# A nanobody against a bacterial coiled coil

The target was a coiled coil domain-containing protein from Gammaproteobacteria.

Target sequence: MSFTDAVKEKLNAQIELWEKQLDEQKAKLKSELADAKNQEAESSVREEAKKSIENNIELLQHKIEEAKDRLTDAVDS

Starting nanobody, numbered sequentially along the chain: ELQLVESGGGLVQAGGSLTVSCAASGDISNIRSMGWSRQAPGKERELVAEILRSDLILYADTVKGRFTISRDNAKNTLYLQMNSLKPEDTAMYYCAARVRGSSGRSSYHWGQGTQVTVSG

Predicted complex (target, then binder):
């Protein structure tokens, strides 16, 4: 079992996990937008929650992209 | 020009611990990830640990649970904490940097190495 095979397995597992988390954050954003429509919280509190969710989405997208890039290098020899 | 300088190797008893360090300097802007390789006498060099820009960490099965890779971005220094050392961990330990070349393909740069010897 080579380091390359172990790396591929771990990268694939990690990408799958992060894509699941990304879907969860997107669902949270949809719910936050629905709450804003219902005017359930102060405008500044809703905006901070929305920004936090959007930041999480961006971070996850970058992590997924990096992992996919590393996976490509593991295949490309 | 990228330079990698390892330090912290030495002689340690089986079951003991040791930390090795790698200082990176020069042209570090194209580093995509950093890691540690090792080469024992009569064997091929093998990567044992790697840390990506996002702090995703990859380990070889032979060191999982015993070795910890970390980095200090302010100092451009990479660390490998080695616990529960075994005689088969005896090797020259090389700092590795995976860099983007001019063609867009990645290649590895290596330091001079630091010797770790585990007795007993």
């Amino acid at each position: 079992m080579s380091f390359t095979d172990a790396v591929k397995e771990k990268l694939n597992a990690q990408i799958e996990l992060w894509e699941k988390q990304l879907d969860e954050q997107k669902a949270k954003l949809k719910s936050e937008l629905a709450d804003a429509k219902n005017q359930e919280a102060e405008s500044s509190v809703r905006e901070e929650a929305k920004k936090s969710i959007e930041n999480n989405i961006e971070l996850l997208q970058h992590k997924i992209e990096e992992a996919k890039d590393r996976l490509t290098d593991a295949v490309d020899s | 020009e990228l330079q990698l300088v390892e330090s912290g190797g030495g002689l340690v008893q089986a079951g003991g611990s040791l930390t090795v360090s790698c200082a990176a300097s020069g042209d570090i802007s194209n580093i995509r990830s950093m890691g540690w390789s090792r080469q024992a006498p009569g064997k091929e060099r093998e990567l044992v640990a790697e840390i990506l820009r996002s702090d995703l960490i990859l380990y070889a099965d032979t060191v999982k649970g015993r070795f910890t890779i970390s980095r200090d971005n302010a100092k451009n220094t990479l660390y490998l904490q080695m616990n529960s050392l075994k005689p088969e961990d005896t090797a020259m330990y090389y700092c590795a940097a995976r860099v983007r070349g001019s063609s867009g393909r990645s290649s590895y740069h290596w330091g001079q190495g630091t010797q770790v010897t585990v007795s007993g």

All structures and binding outcomes here were computed, with no affinity measurements behind them.

## CDR2 against the target helices

The first design changed the binder's leucine 52 to tyrosine and was predicted to destabilize the complex. Leu52, in CDR2, had rested against target Glu66 and Arg70. The variant could not be placed reliably, so it is only an inference that the ring was too bulky for that spot. The starting sequence remained the working design.

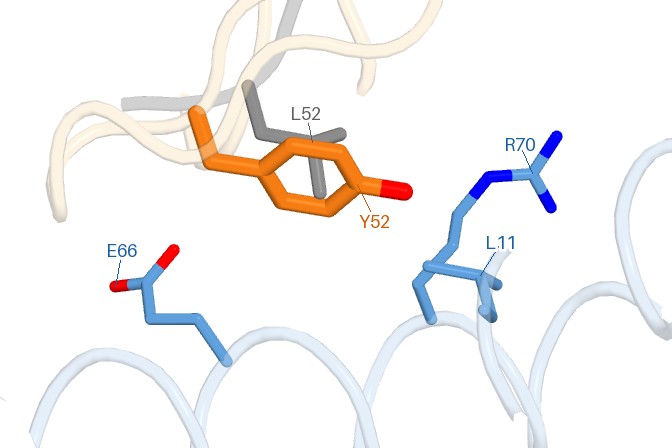
Leucine 52 to tyrosine, with the old side chain gray, the new one orange, and target Leu11, Glu66 and Arg70 blue. Dashes in these pictures mark polar contacts in a single prediction; the description keeps to bonds found in a majority of the models.

Changing leucine 58 to valine, also in CDR2, was predicted to destabilize the complex too, and was not kept. Leu58 had touched target Leu11, whereas the valine variant had no dependable binding mode. The shorter side chain may have fallen short of that hydrophobic surface.

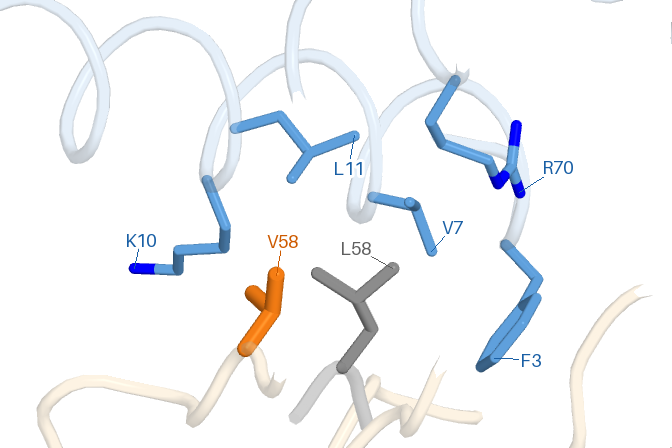
Leucine 58 to valine, near target Phe3, Val7, Lys10 and Leu11.

The next design combined arginine 53 to glutamate, serine 54 to threonine, leucine 58 to phenylalanine and, in CDR3, arginine 100 to lysine. It was predicted to stabilize the complex and became the working design. Phe58 kept the contact with target Leu11 and extended over Phe3, Val7 and Lys10, a largely nonpolar patch suited to a broad ring. Lys100 formed a salt bridge to target Asp69, where the arginine had lacked a steady partner.

Glu53 exchanged a backbone hydrogen bond to target Glu66 for a hydrogen bond to target His62, while bringing a like charge near Glu66. Thr54 lost the serine's hydrogen bonds to Glu66 and leaned on target Lys63 and Glu66 instead. Binder Leu52 and Leu56 lost touch with target Glu66 and Trp18, respectively. This comparison alone could not credit any one mutation.

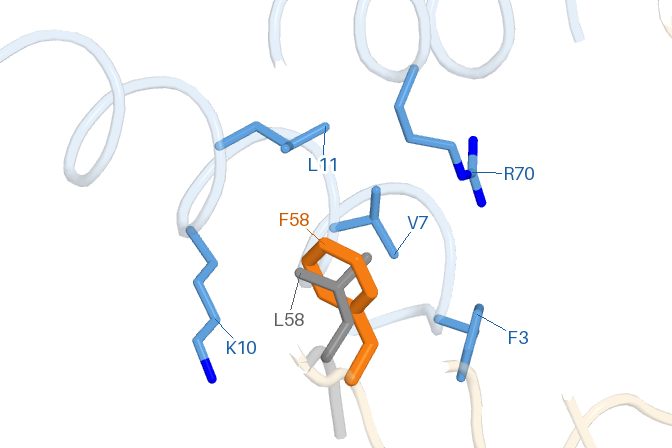
Leucine 58 to phenylalanine, near target Phe3, Val7, Lys10 and Leu11.

Together, leucine 52 to tyrosine, glutamate 53 to serine, phenylalanine 58 to isoleucine and lysine 100 to arginine were predicted to destabilize the complex severely, and were dropped. The old residues had engaged the target's Arg70, His62, hydrophobic patch and Asp69, respectively. No trustworthy arrangement emerged to show which change mattered most.

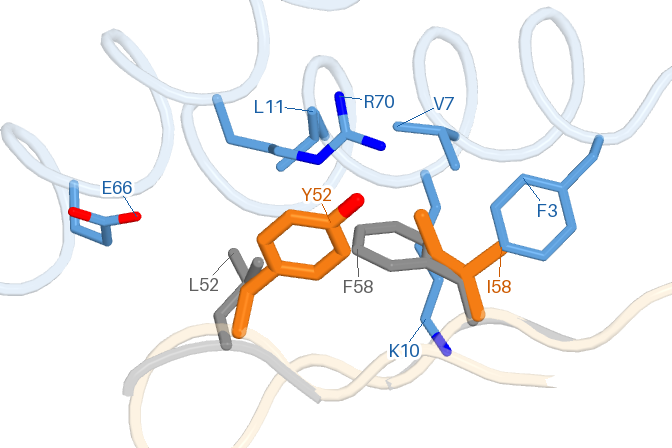
Phenylalanine 58 to isoleucine and leucine 52 to tyrosine, overlaid on the earlier pose near target Phe3, Leu11, Glu66 and Arg70.

## Around target Arg70

In CDR3, arginine 98 to asparagine with tyrosine 108 to isoleucine was predicted to destabilize the complex greatly. Arg98 had formed salt bridges to target Asp69 and Asp73 while lying against the like-charged Arg70, which binder Tyr108 only grazed. The variant's position was uncertain, but a short, neutral asparagine could not supply those bridges. Neither mutation was retained.

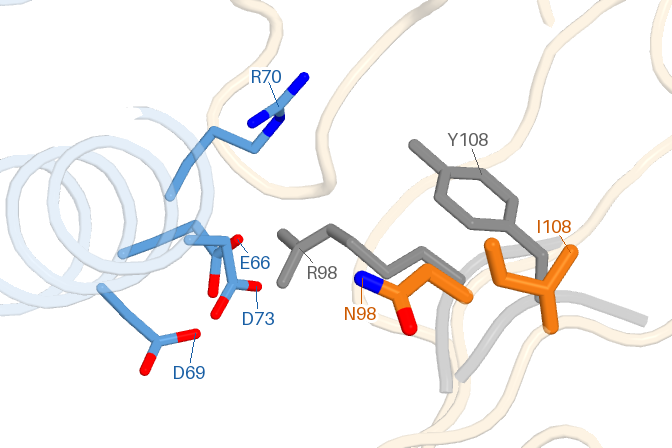
Arginine 98 to asparagine and tyrosine 108 to isoleucine, overlaid on the earlier pose near target Asp69, Arg70 and Asp73.

A CDR2 design changed glutamate 50 to aspartate, leucine 52 to tryptophan, threonine 54 to histidine and phenylalanine 58 to tyrosine. It was predicted to destabilize the complex sharply and was set aside. Glu50 had paired with target Arg70, and the other three had fitted against the helices. Shortening the acid while enlarging its neighbors may have spoiled that fit, though there was no reliable structure to check.

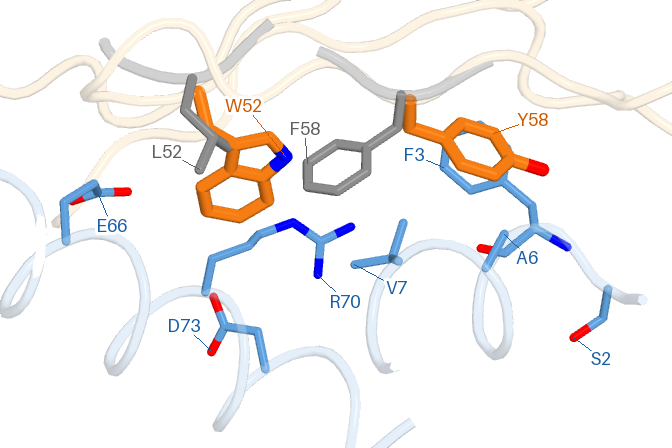
Leucine 52 to tryptophan and phenylalanine 58 to tyrosine, overlaid on the earlier pose near target Phe3, Val7, Glu66 and Arg70.

On its own, arginine 98 to serine was predicted to destabilize the complex strongly, so the arginine stayed. The variant found no convincing orientation. Serine has neither the reach nor the charge to bridge to target Asp69 and Asp73, suggesting that those attractions outweighed any repulsion from target Arg70.

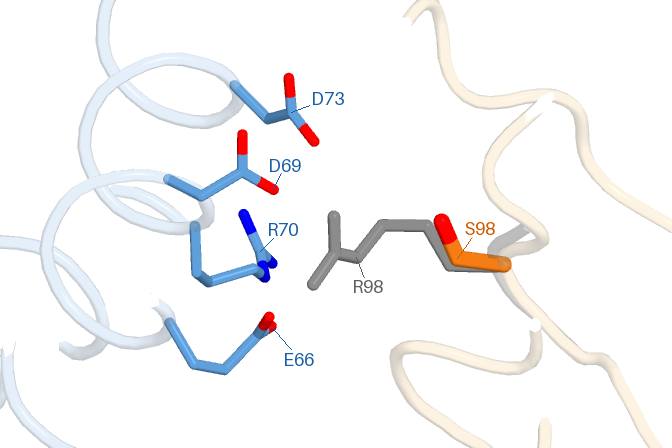
Arginine 98 to serine, overlaid on the earlier pose near target Asp69, Arg70 and Asp73.

## The acidic stretch and the hydrophobic patch

Threonine 54 to serine, paired with serine 106 to threonine in CDR3, was predicted to stabilize the complex, and both entered the working design. Ser54 traded the threonine's packing for renewed hydrogen bonding to target Glu66, including through the backbone. Binder Leu52 again touched Glu66, and binder Glu53 left target His62 for a backbone hydrogen bond to Glu66. Thr106 merely brushed target Asp73, to which the serine had hydrogen bonded. The recovered network around Glu66 offered a plausible explanation, although the mutations were not tested separately.

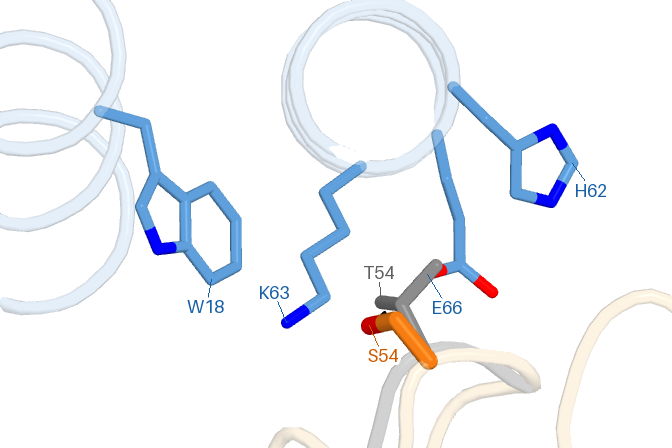
Threonine 54 to serine, near target Trp18, His62, Lys63 and Glu66.

Returning glutamate 53 to arginine and phenylalanine 58 to leucine was predicted to destabilize the complex substantially, and neither was adopted. Arg53 kept the backbone hydrogen bond to target Glu66 and removed the like-charge pairing. Leu58, however, reached only target Val7 and Lys10, and binder Ile57 lost a backbone hydrogen bond to Lys10. Contacts gained by binder Arg32, Leu56 and Ala60, with target Asp69, Trp18 and Phe3 respectively, apparently did not compensate.

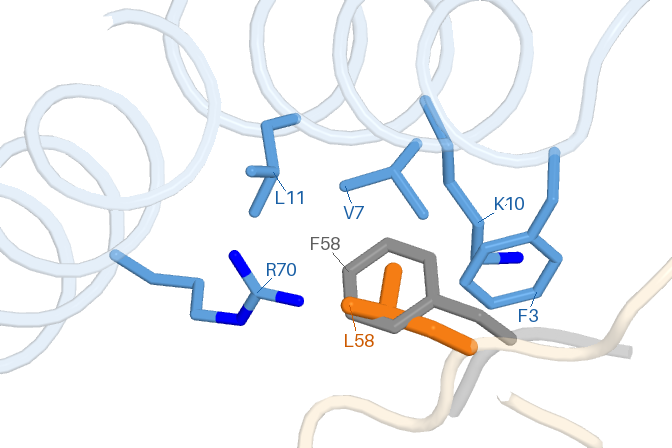
Phenylalanine 58 to leucine, near target Phe3, Val7, Lys10 and Leu11.

Next came arginine 98 to phenylalanine with lysine 100 to arginine, a pair predicted to destabilize the complex heavily. In the working design, which stood, Arg98 bridged to target Asp73, and Lys100 to both Asp69 and Asp73. The new contacts were unresolved, but keeping a positive charge at binder position 100 was evidently not enough.

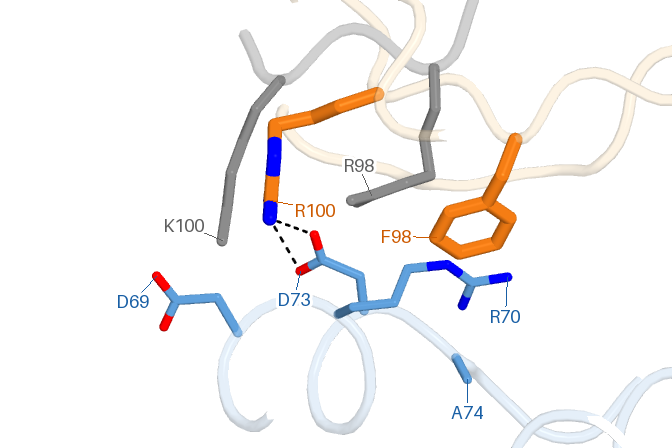
Arginine 98 to phenylalanine and lysine 100 to arginine, near target Asp69, Arg70 and Asp73.

Phenylalanine 58 to methionine with arginine 98 to tyrosine was also predicted to destabilize the complex greatly, and was discarded. It removed both the ring on the target's hydrophobic patch and the charge facing target Asp73. With no credible geometry for the variant, the cost could not be divided between them.

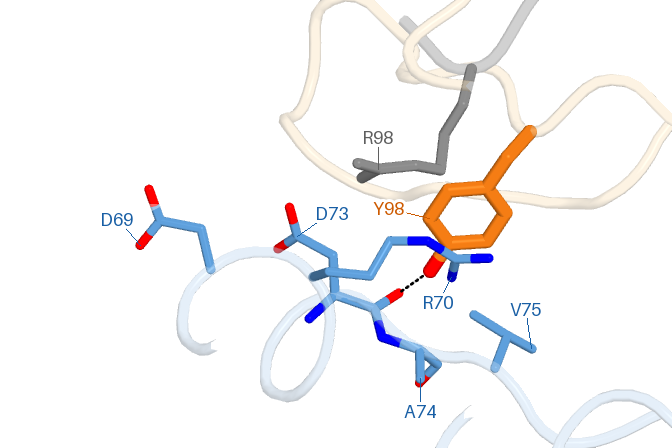
Arginine 98 to tyrosine, near target Asp69, Arg70, Asp73 and Ala74.

## CDR2 beside target Lys10

The single mutation of isoleucine 57 to aspartate was predicted to stabilize the complex and was carried forward. Ile57 had held target Lys10 through a backbone hydrogen bond. Asp57 preserved that bond and added a salt bridge to the same lysine. The gain most likely came from offering a carboxylate to a positive charge that the hydrocarbon side chain could not complement.

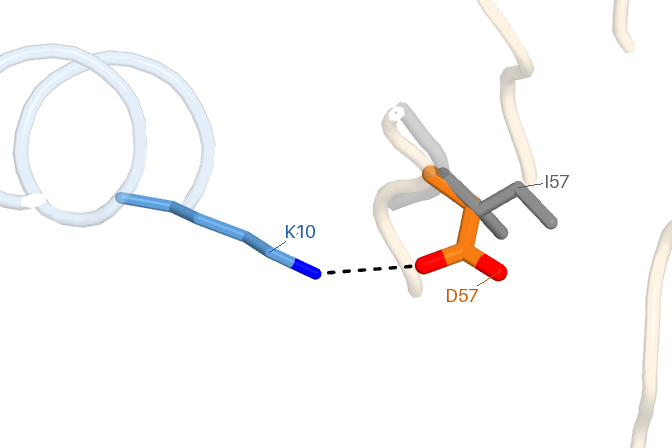
Isoleucine 57 to aspartate, beside target Lys10.

Another design combined serine 33 to glycine, aspartate 57 to isoleucine, phenylalanine 58 to leucine and serine 103 to aspartate. It was predicted to destabilize the complex severely and went no further. Binder Ser33, in CDR1, and Ser103, in CDR3, had made no lasting target contact. Suspicion therefore fell on losing the ring and the bridge to target Lys10, though the variant could not be positioned with confidence.

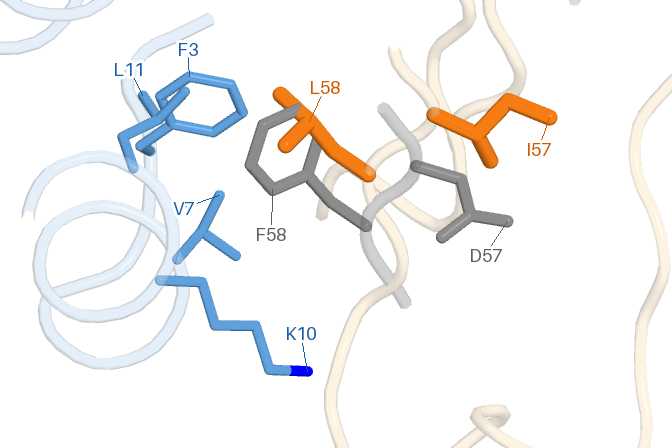
Phenylalanine 58 to leucine and aspartate 57 to isoleucine, near target Phe3, Val7, Lys10 and Leu11.

When phenylalanine 58 to leucine accompanied threonine 106 to serine, the pair was predicted to destabilize the complex strongly and was not kept. Thr106 by now both hydrogen bonded to target Asp73 and rested against it; serine kept only the bond. Leu58 lost target Phe3 and Leu11, and binder Asp57 lost its bridge to target Lys10. Binder Glu50 and Tyr108 gained contacts with target Arg70, apparently too little to offset this.

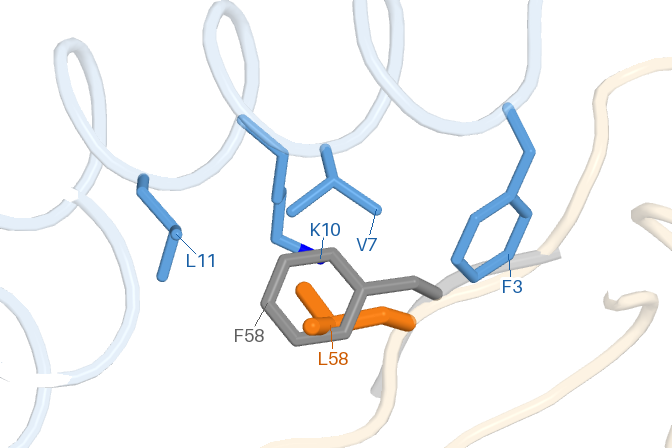
Phenylalanine 58 to leucine, with target Phe3, Val7, Lys10 and Leu11.

Phenylalanine 58 to leucine with arginine 98 to phenylalanine was predicted to destabilize the complex by a wide margin, leaving the working design unchanged. No well-defined pose resulted. The loss plausibly reflected poorer coverage of the target's hydrophobic patch along with removal of the salt bridge to target Asp73.

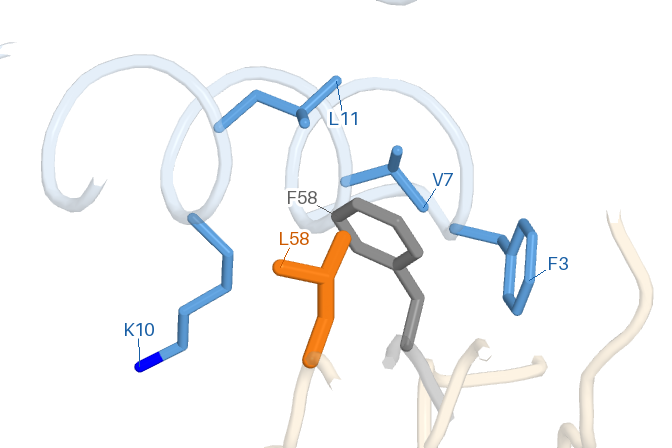
Phenylalanine 58 to leucine, beside target Phe3, Val7, Lys10 and Leu11.

Made alone, phenylalanine 58 to leucine was predicted to destabilize the complex greatly, which isolated the ring's contribution. Leucine still touched target Val7 and Lys10 but no longer Phe3 or Leu11. Its neighbors suffered too: binder Glu50 parted from target Phe3, while binder Leu56 lost its packing against target Lys10 and Asp57 its salt bridge. Phe58, which stayed, thus seemed both to cover the patch and to hold the surrounding residues in register.

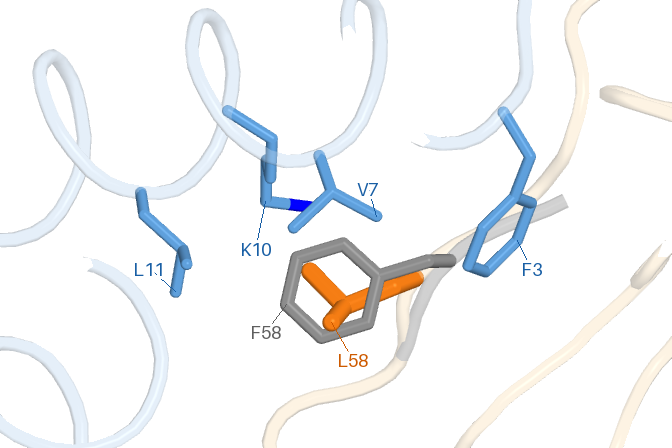
Phenylalanine 58 to leucine, among target Phe3, Val7, Lys10 and Leu11.

## Across both helices

Arginine 98 to phenylalanine, by itself, was predicted to destabilize the complex sharply and was rejected. A ring might mimic the arginine's packing against target Arg70, but not its salt bridge to target Asp73. Although the variant's placement was unreliable, similar outcomes with small serine and bulky phenylalanine suggested that charge mattered more than volume.

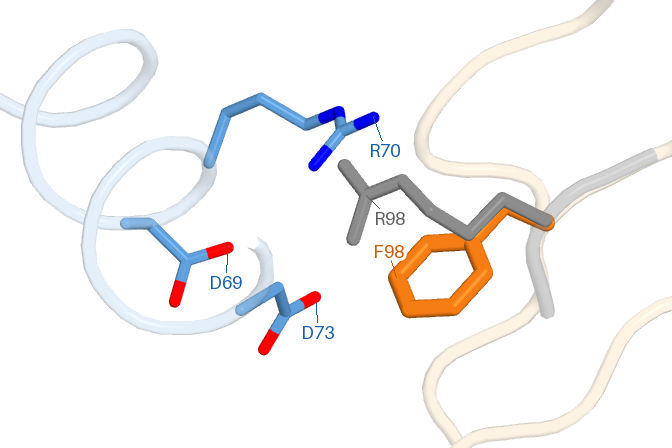
Arginine 98 to phenylalanine, overlaid on the earlier pose near target Asp69, Arg70 and Asp73.

The combination of glutamate 50 to methionine, leucine 56 to glutamate, phenylalanine 58 to glutamine and tyrosine 108 to glutamate was predicted to destabilize the complex heavily, and was dropped. Glu50 had bridged to target Arg70, which Tyr108 only skimmed, and Leu56 had lain against target Lys10, Gln14 and Trp18. No clear binding mode remained, perhaps because the bridge was gone and polar groups had replaced hydrophobic ones at 56 and 58.

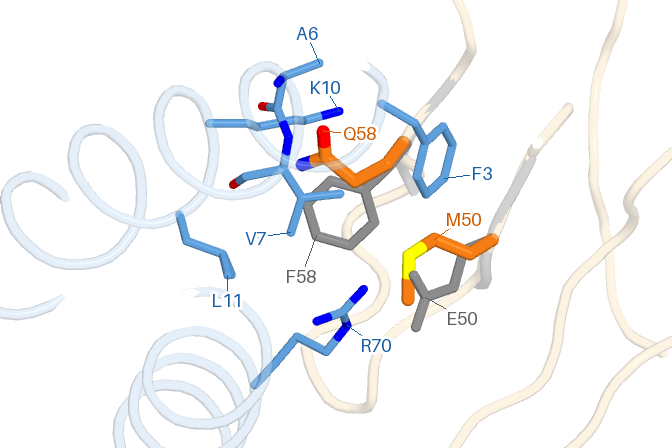
Glutamate 50 to methionine and phenylalanine 58 to glutamine, overlaid on the earlier pose near target Phe3, Val7, Leu11 and Arg70.

Changing glutamate 53 to serine, aspartate 57 to isoleucine, phenylalanine 58 to leucine and serine 103 to aspartate was predicted to destabilize the complex substantially, so the working design stood. Ser53 hydrogen bonded to target Glu66 without the glutamate's like charge, and position 103 still had no steady partner. But Ile57 scarcely reached target Lys10, which the aspartate had held, and Leu58 covered only target Val7 and Lys10. Those losses probably dominated.

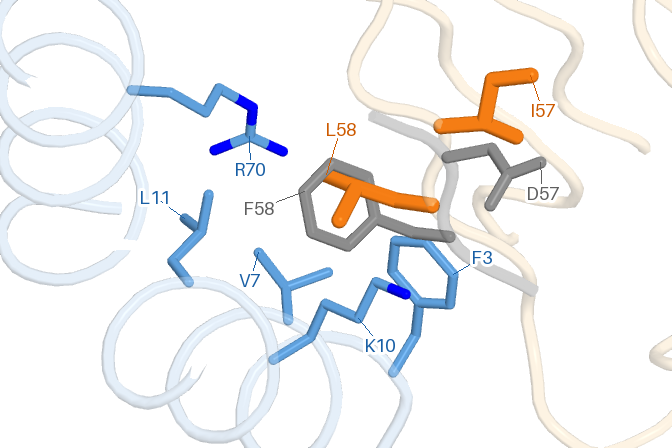
Phenylalanine 58 to leucine and aspartate 57 to isoleucine, with target Phe3, Val7, Lys10 and Leu11.

## The whole interface

The best design was the one that introduced Asp57. Relative to the start it carried arginine 53 to glutamate, isoleucine 57 to aspartate, leucine 58 to phenylalanine, arginine 100 to lysine and serine 106 to threonine. Together these were predicted to stabilize the complex greatly, with a confidently modelled interface.

Final sequence: ELQLVESGGGLVQAGGSLTVSCAASGDISNIRSMGWSRQAPGKERELVAEILESDLDFYADTVKGRFTISRDNAKNTLYLQMNSLKPEDTAMYYCAARVKGSSGRTSYHWGQGTQVTVSG

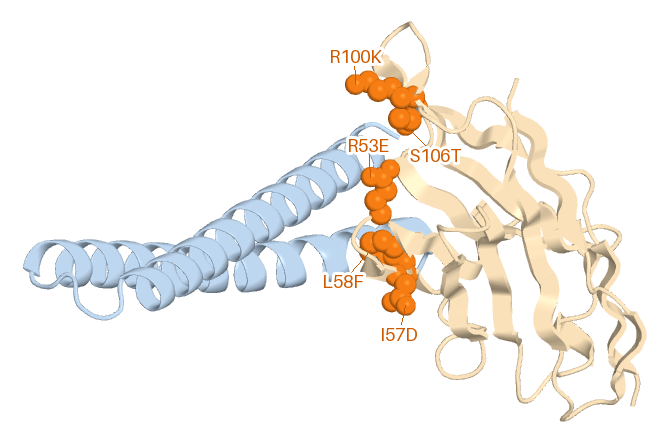
The whole final complex, with the target pale blue, the binder pale orange and side chains that differ from the start as orange spheres.

The predictions favored a binder with phenylalanine at 58 across target Phe3, Val7, Lys10 and Leu11, aspartate at 57 paired with target Lys10, and arginine at 98 reaching target Asp73. Single mutations supported each of these, as well as leucine over tyrosine at 52, against target Glu66 and Arg70.

Less directly, they favored a small hydrogen-bonding serine at 54 beside target Glu66, glutamate at 50 opposite target Arg70, and a hydrophobic leucine at 56 near target Trp18. Binder Glu53, Lys100 and Thr106 arrived only alongside other mutations, so their individual worth remained unknown. The changes to avoid, on these predictions, were a smaller aliphatic side chain at 58, a bulky ring at 52 and an uncharged residue at 98.